The target is arsenate reductase: MQIYHNPRCSKSRTALEQAEAFAEKQGESLEVIEYLKTPPTLAELKTLAKQLDTPLRSLVRENEDEYAQLNLAAASDDALLKAIAEHPKLLQRPVLVRDGKATIGRTPEALDAFLK

The starting antibody Fv, with each chain numbered sequentially: VH: QVQLVQSGAEVKKPGASVKVSCKASGYTFTSYEMHWVRQAPGQGLEWMGTIVYSRSFINYAQKFQGRVSMTRDTSTSTVYMELSSLRYEDTAVYYCARKISGDLRSADGPMPTGLDYWGQGTLVTVSS VL: QSVLTQPASVSGSPGQSITISCTGTSSSNIDIDDVSWYQQHPGKAPKLMIYEVSKRPSGVSSRFSGSKSGNTASLTISGLQAEDEADYYCFSETDDDDDVFGGGTKLTVL

Computed backbone of the complex, before any changes:
């Protein structure tokens, strides 16, 4: 299992704690990806987008300055992924990945549905 | 029955350091984040930083980078905040405050995500 | 200066409703969906009144409610009482910057 994590984000820390508890219970490993230090490549982002259970635009943080500066509201899906690759702050977090599926773990409901 | 008990008031000279303790009881210490917040006389609340147990992650407020150090001792369920190179404007009440970082659906019932329990405060006075 | 702007003071009469605003300012990436509110009486530690914008902890009166609209969170106190006279702070965790309290609002009950 993987988590795309920002330690400065409270929701990302909450999801990490739950993912760690779940991984220990299942006897599986958890890879923590601090994506601001080790940015995902465009290829990795394309894979993540295919695994996601929500629209791809949900991977993009709309309150970042780069969102407005790059006019991402009008951008195609490919342009969004390229923007995230070039500006990792744009990535919505946390993102949990398990068994070829991914979710944005920002709510208890999303975490419960994914970590079962 | 959750309690955060802080060390007593201190008087320090400019340029000294102070170390404030916050002893936690009544909960699983390692399941919660601890925040430090200060309040100068007649002023508002000022966030100083967060210490997170699970990854030894510490996030200091930019204003205090290089002067603040936060540590923990899980064997005594105690968090420490040390502020160095003290100035007159560091005169304040210093609080520890708990925030949930563990299982949100524990058998202990609904868990708030705000700073739900606060220490009594520690007055640090910087004077010559 | 705080990236969360609150009015410096508000006042109301017993029985009235009042609202305290908390607005994100400048380039900060505030999570308006994770705002909490604190009440502080003189000489006391703050008390959590509202978390996650609108949720009340156990033991907090239903006279306290929270809401949001756009980049503004609001605390509403209905049926104003003398004991509500206190300072009120909003708090939000920012993503790539410091966590932040609003500047605080002194509520006076006249």
């Amino acid at each position: 299992m993987q988590i795309y994590h920002n330690p400065r984000c409270s929701k990302s820390r909450t999801a990490l704690e739950q993912a760690e508890a779940f991984a220990e219970k299942q006897g599986e490993s958890l890879e923590v990806i601090e994506y601001l230090k080790t940015p995902p490549t465009l290829a990795e982002l394309k894979t993540l987008a295919k695994q996601l259970d929500t629209p791809l635009r949900s991977l993009v943080r709309e309150n970042e300055d780069e969102y407005a500066q790059l006019n991402l509201a009008a951008a195609s899906d490919d342009a969004l992924l390229k923007a995230i690759a070039e500006h990792p702050k744009l990535l919505q977090r946390p993102v949990l990945v398990r068994d070829g599926k991914a979710t944005i773990g920002r709510t208890p409901e999303a975490l419960d549905a994914f970590l079962k | 029955q959750v309690q955060l008990v802080q060390s007593g008031a201190e008087v320090k000279k400019p340029g000294a350091s102070v170390k404030v303790s916050c002893k936690a009881s009544g909960y699983t210490f390692t399941s919660y984040e601890m925040h430090w917040v200060r309040q100068a006389p007649g002023q508002g609340l000022e966030w100083m930083g967060t210490i997170v147990y699970s990854r030894s992650f510490i996030n200091y407020a930019q204003k205090f980078q290089g002067r603040v150090s936060m540590t923990r001792d899980t064997s005594t369920s105690t968090v420490y905040m040390e502020l160095s190179s003290l100035r007159y404007e560091d005169t304040a009440v210093y609080y520890c405050a708990r925030k949930i970082s563990g299982d949100l659906r524990s058998a202990d019932g609904p868990m708030p995500t705000g700073l739900d329990y606060w220490g009594q405060g520690t007055l640090v006075t910087v004077s010559s | 200066q705080s990236v969360l702007t609150q009015p410096a003071s508000v006042s109301g009469s017993p029985g009235q409703s009042i609202t305290i605003s908390c607005t994100g300012t400048s380039s900060s990436n505030i999570d308006i969906d994770d705002v909490s509110w604190y009440q502080q009486h003189p000489g006391k530690a703050p008390k959590l009144m509202i978390y996650e914008v609108s949720k009340r902890p156990s033991g907090v009166s239903s006279r306290f409610s929270g809401s949001k609209s756009g980049n503004t969170a609001s605390l509403t106190i209905s049926g104003l009482q003398a004991e509500d006279e206190a300072d009120y702070y909003c708090f939000s965790e920012t993503d790539d910057d410091d966590d932040v309290f609003g500047g605080g609002t002194k509520l006076t009950v006249l």

All structures and binding effects here are predicted by computation; none has been measured.

Step 1. What does VH E33D/F57Y/R105S with VL D96N do to the starting design?

Prediction: The set is predicted to weaken binding, and no reliable pose emerges. VH E33 had a salt bridge with target R13, and VH R105 with target D112. Shortening the first and removing the second's charge could cost both. The starting design remains the current lead.

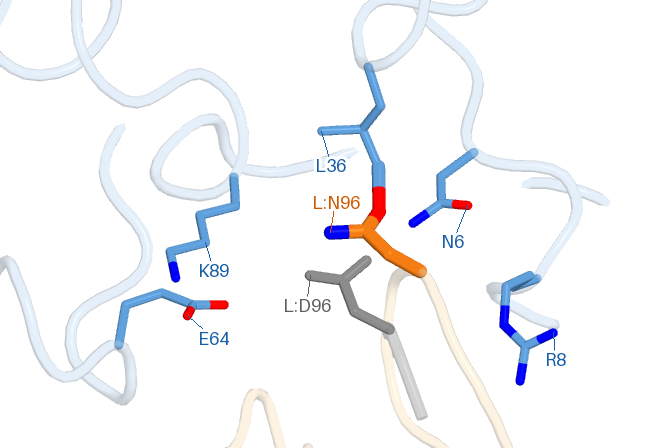
VL D96N near target N6 and E64, with the old side chain gray, the new one orange and target residues blue. Dashes in these pictures mark polar contacts in a single prediction; the text goes by what most predictions agree on, which may be fewer bonds.

Step 2. How does VH E33S/G102D with VL D34H/D96E fare?

Prediction: It is predicted to destabilize the complex, leaving the binding geometry uncertain. Serine cannot supply VH E33's salt bridge to target R13, and VL E96 retains a negative charge that lay near target E64. Neither can be singled out.

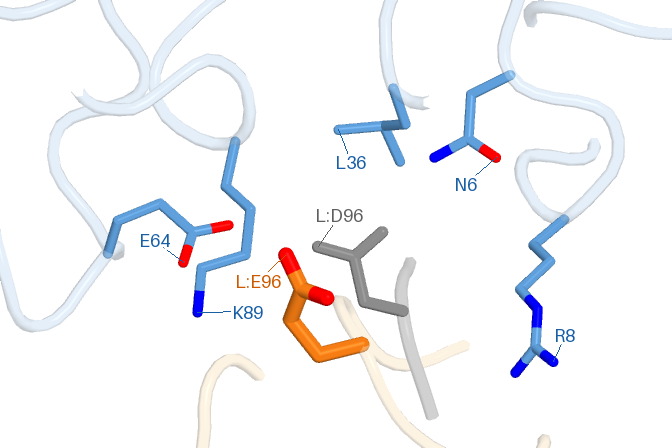
VL D96E near target N6 and E64, overlaid on the earlier design's pose.

Step 3. What follows from VH L104I with VL N29I?

Prediction: Weaker binding is expected, without a dependable pose. VH L104 had no steady target contact, whereas VL N29 made a hydrogen bond to target E64 that an isoleucine side chain cannot form.

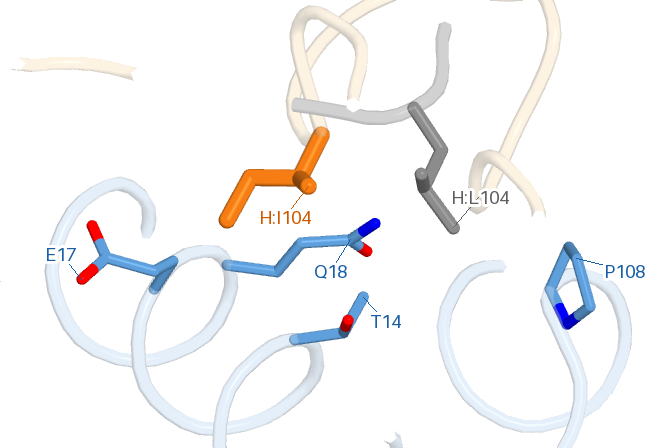
VH L104I with target T14, E17, Q18 and P108, overlaid on the earlier design's pose.

Step 4. What about VH G102S alone?

Prediction: This replacement is predicted to weaken binding, and the antibody cannot be placed reliably. The glycine only grazed target E17 and Q18, so the contacts do not explain the loss.

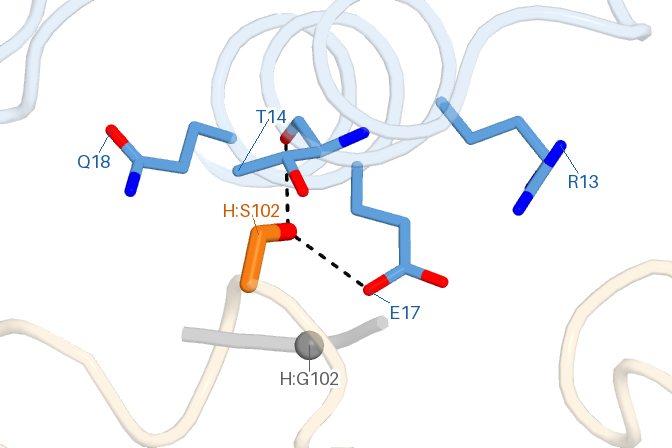
VH G102S beside target E17 and Q18.

Step 5. What is the effect of VH S31N/G102V/D103W with VL D96F?

Prediction: The combination is predicted to stabilize the complex greatly and becomes the current lead. VL D96 hydrogen-bonded to target N6 but sat near the like-charged E64; phenylalanine instead rests against target L36 and K89. VH W103 packs against target P108, where aspartate only brushed target Q18. VH V102 makes light contact, and VH N31 nothing steady.

The pose shifts: the VH S101 backbone bonds to target T14, and VL D31 trades its salt bridge with target K11 for one with R93. Exchanging two acids for aromatic rings plausibly buries more nonpolar surface and relieves repulsion, though the credit cannot be divided.

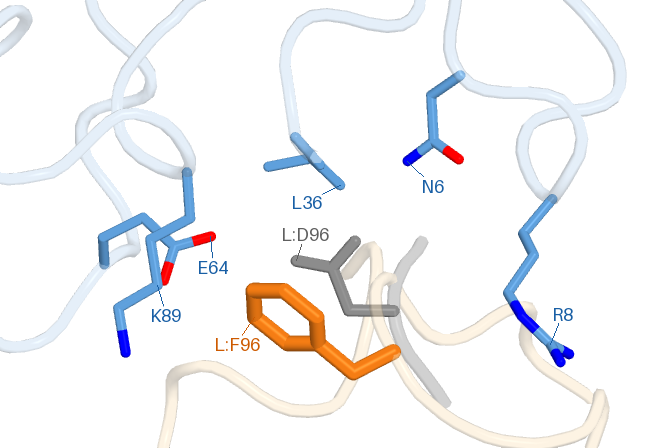
VL D96F among target N6, L36, E64 and K89.

Step 6. How does the current lead respond to VH S101R with VL D99G?

Prediction: Binding is predicted to weaken sharply, with no trustworthy pose. VH S101 bonded to target T14 through its backbone, and VL D99 had no steady contact, so the old contacts offer no clear cause.

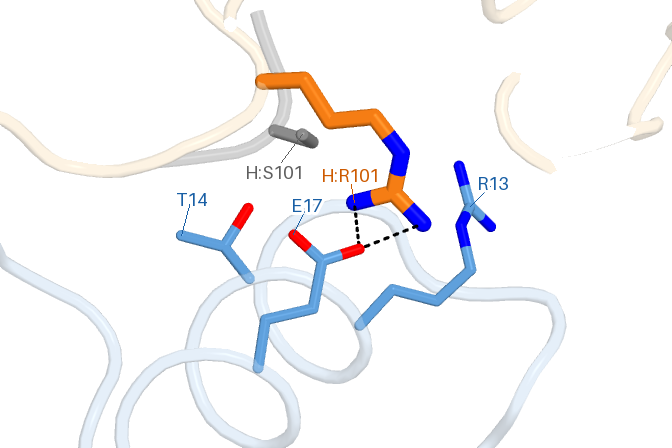
VH S101R near target R13, T14 and E17.

Step 7. What happens with VH F57Y/S101D and VL I30V/D95G?

Prediction: A large destabilization is predicted, and the pose is unresolved. VL D95 formed salt bridges with target R61 and R93. Glycine can make neither, a plausible cost, although three other replacements accompany it.

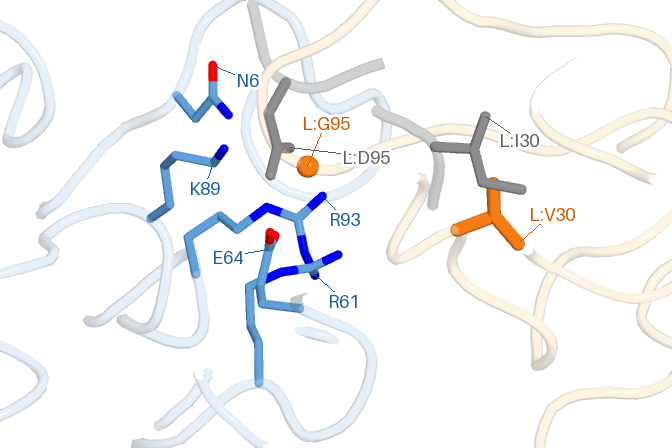
VL D95G and I30V near target R61, E64 and R93.

Step 8. What does VH T113Y do?

Prediction: It is predicted to strengthen binding and is carried forward. Threonine had no steady hold on the target. Tyrosine lies against target S10, K11 and T14, hydrogen-bonding to the S10 and K11 backbone and to the S10 and T14 side chains. A long, hydroxyl-tipped ring seems to suit this polar stretch of helix. VH K99 also gains a bond to target S10, and VH W103 packs against target Q18.

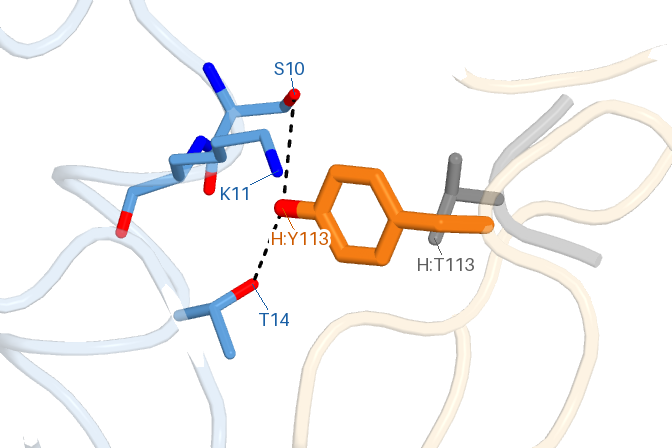
VH T113Y with target S10, K11 and T14.

Step 9. What comes of VH S101Q?

Prediction: Predicted binding is essentially unchanged, so serine stays. The bond to target T14 survives, probably because it uses the backbone. New hydrogen bonds from VH W103 to target Q18 and VL D95 to target N6 bring no net benefit.

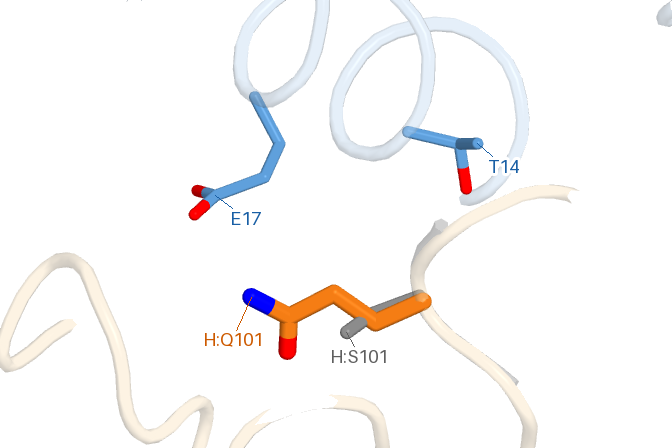
VH S101Q beside target T14 and E17.

Step 10. How does VL E52S/E93Q compare?

Prediction: The pair is predicted to destabilize the complex. VL S52 loses the glutamate's packing and salt bridge with target K11. VL Q93 merely skims target R8, C9 and S10, where glutamate hydrogen-bonded to both backbone and side chain of S10. This basic region appears to prefer acidic partners.

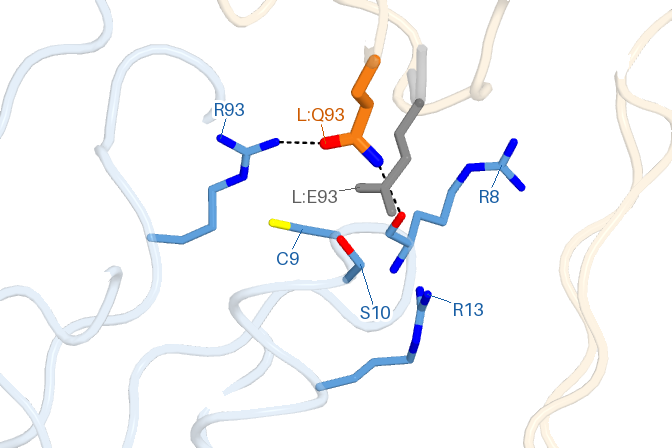
VL E93Q near target R8, C9 and S10.

Step 11. What results from VH E33I/N59I with VL S26G/I32T?

Prediction: Much weaker binding is expected, and no credible pose is found. The isoleucines cannot reproduce VH E33's salt bridge to target R13 or VH N59's hydrogen bond to target R8. VL I32, which packed against target N63, also changes, so the cause may be shared.

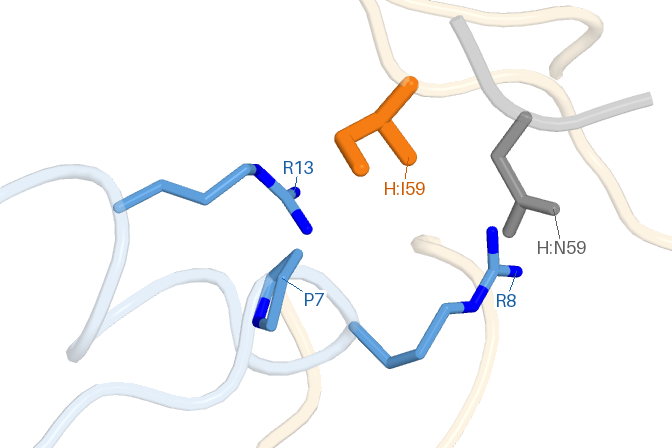
VH N59I near target P7, R8 and R13.

Step 12. What does VH K99R with VL I32P change?

Prediction: Together they are predicted to weaken binding. VH K99 hydrogen-bonded to target S10; arginine loses that bond and brings its positive charge near target R13, suggesting repulsion. VL P32 still packs against target N63. New VL contacts with target N63, D65 and R106 apparently fail to offset further losses, including VH Y113's bond to target T14 and VL D95's salt bridge to target R61.

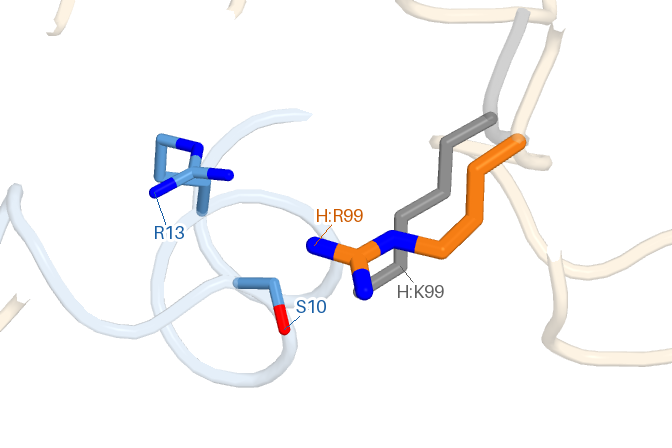
VH K99R with target S10 and R13.

Step 13. How does VH V102I/P110Y fare?

Prediction: The pair is predicted to stabilize the complex and becomes the current lead. VH I102 packs against target E17 as valine did. VH P110 had no steady contact, but tyrosine rests on target P108 and hydrogen-bonds to target D112. That makes it the likelier contributor, though it is not tested alone. VH W103 adds contacts with target K11 and Q18, while VH Y113 loses one bond to target S10.

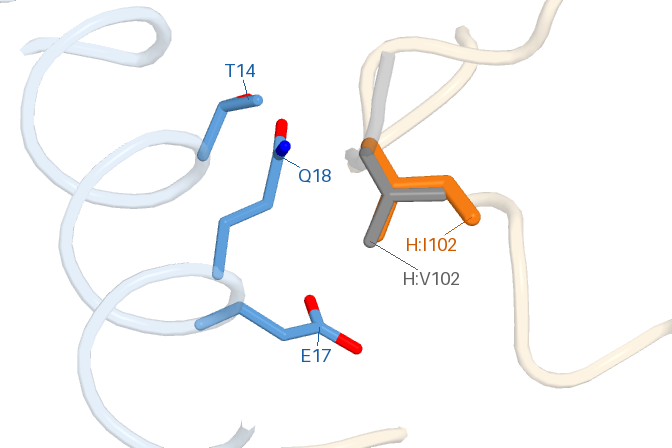
VH V102I near target T14, E17 and Q18.

Step 14. What follows from VH T30G/N59F with VL S26D/E52Y?

Prediction: A steep loss of binding is predicted. VH F59 packs against target R8 without asparagine's hydrogen bond. VL Y52 still touches target K11 and bonds to the target R106 backbone, but gives up the K11 salt bridge. VH G30 and VL D26 make no steady contacts, and VH W103 loses its packing on target K11. Despite new salt bridges elsewhere, rings seem poor substitutes for these polar partners.

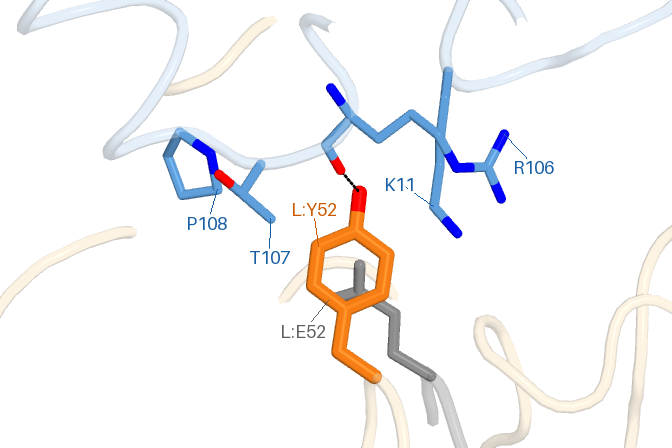
VL E52Y near target K11 and R106.

Step 15. What about VH F57Y by itself?

Prediction: Stability is predicted to stay about the same, and phenylalanine is retained. Both rings pack against target P7 and R13; tyrosine also reaches target R8, without evident gain. This suggests that other replacements drove the losses in steps 1 and 7, although those had different backgrounds.

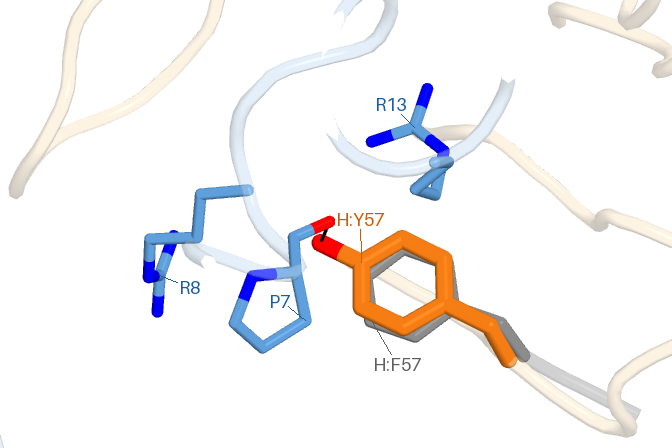
VH F57Y with target P7, R8 and R13.

Step 16. What is the effect of VH R55E with VL I32P/E93H/F96L?

Prediction: The set is predicted to destabilize the complex severely. VH R55 packed against target L16 and paired with target E20; glutamate does neither. VL H93 touches target R8 but abandons the hydrogen bonds to target S10. The smaller VL L96 loses target L36 and K89, while VL P32 keeps its contact with target N63. VL D95 also loses both salt bridges, so the damage is probably distributed.

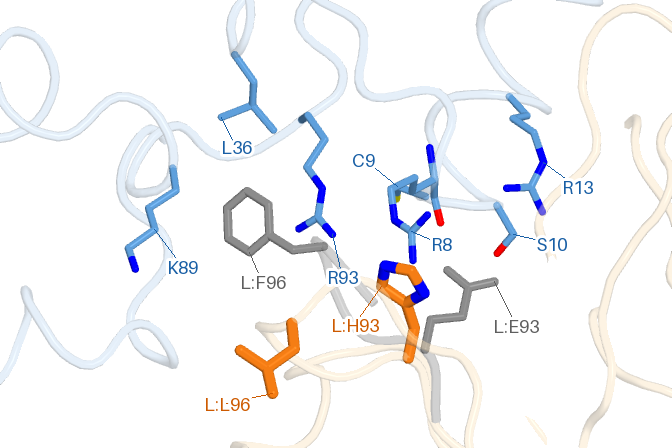
VL E93H and F96L near target R8, S10, L36 and K89.

The best design comes from step 13. It carries VH S31N/G102I/D103W/P110Y/T113Y and VL D96F, has a confidently modelled interface, and is predicted to bind far more strongly than the start.

Its sequence is: VH: QVQLVQSGAEVKKPGASVKVSCKASGYTFTNYEMHWVRQAPGQGLEWMGTIVYSRSFINYAQKFQGRVSMTRDTSTSTVYMELSSLRYEDTAVYYCARKISIWLRSADGYMPYGLDYWGQGTLVTVSS VL: QSVLTQPASVSGSPGQSITISCTGTSSSNIDIDDVSWYQQHPGKAPKLMIYEVSKRPSGVSSRFSGSKSGNTASLTISGLQAEDEADYYCFSETDFDDDVFGGGTKLTVL

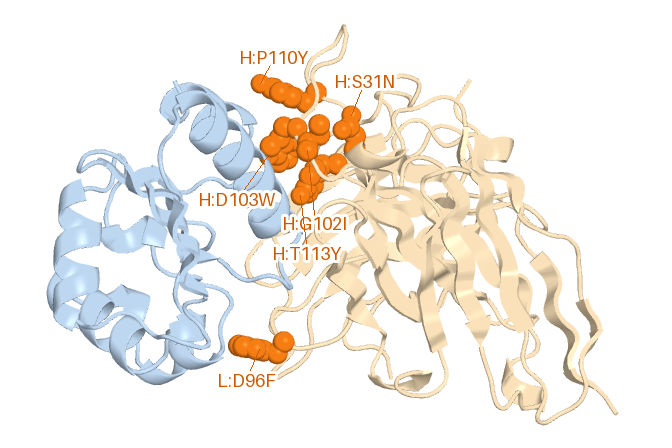
The whole final complex, with the target pale blue, the binder pale orange and side chains that differ from the start as orange spheres.

For this target, the predictions favor aromatic packing alongside matched charges. The rings are VH W103 against target K11, T14, Q18, T107 and P108; VH Y113 along target S10, K11 and T14; VH Y110 at target P108 and D112; and VL F96 against target L36 and K89. VH 57 accepts phenylalanine or tyrosine, and VH 102 carries a branched nonpolar side chain.

Acids meet the target's basic residues: VH E33 faces R13, VL E52 faces K11, VL D95 faces R61 and R93, and VL D31 faces R93 and R106. Conversely, VH R55 and R105 pair with target E20 and D112. VH K99 and VL E93 hydrogen-bond to target S10, and VH N59 to target R8.

The predictions argue against removing these charges, trading established polar partners for rings, or putting arginine at VH 99 near target R13. Most of that evidence comes from combined replacements, whereas the predicted benefit of VH Y113 is shown on its own.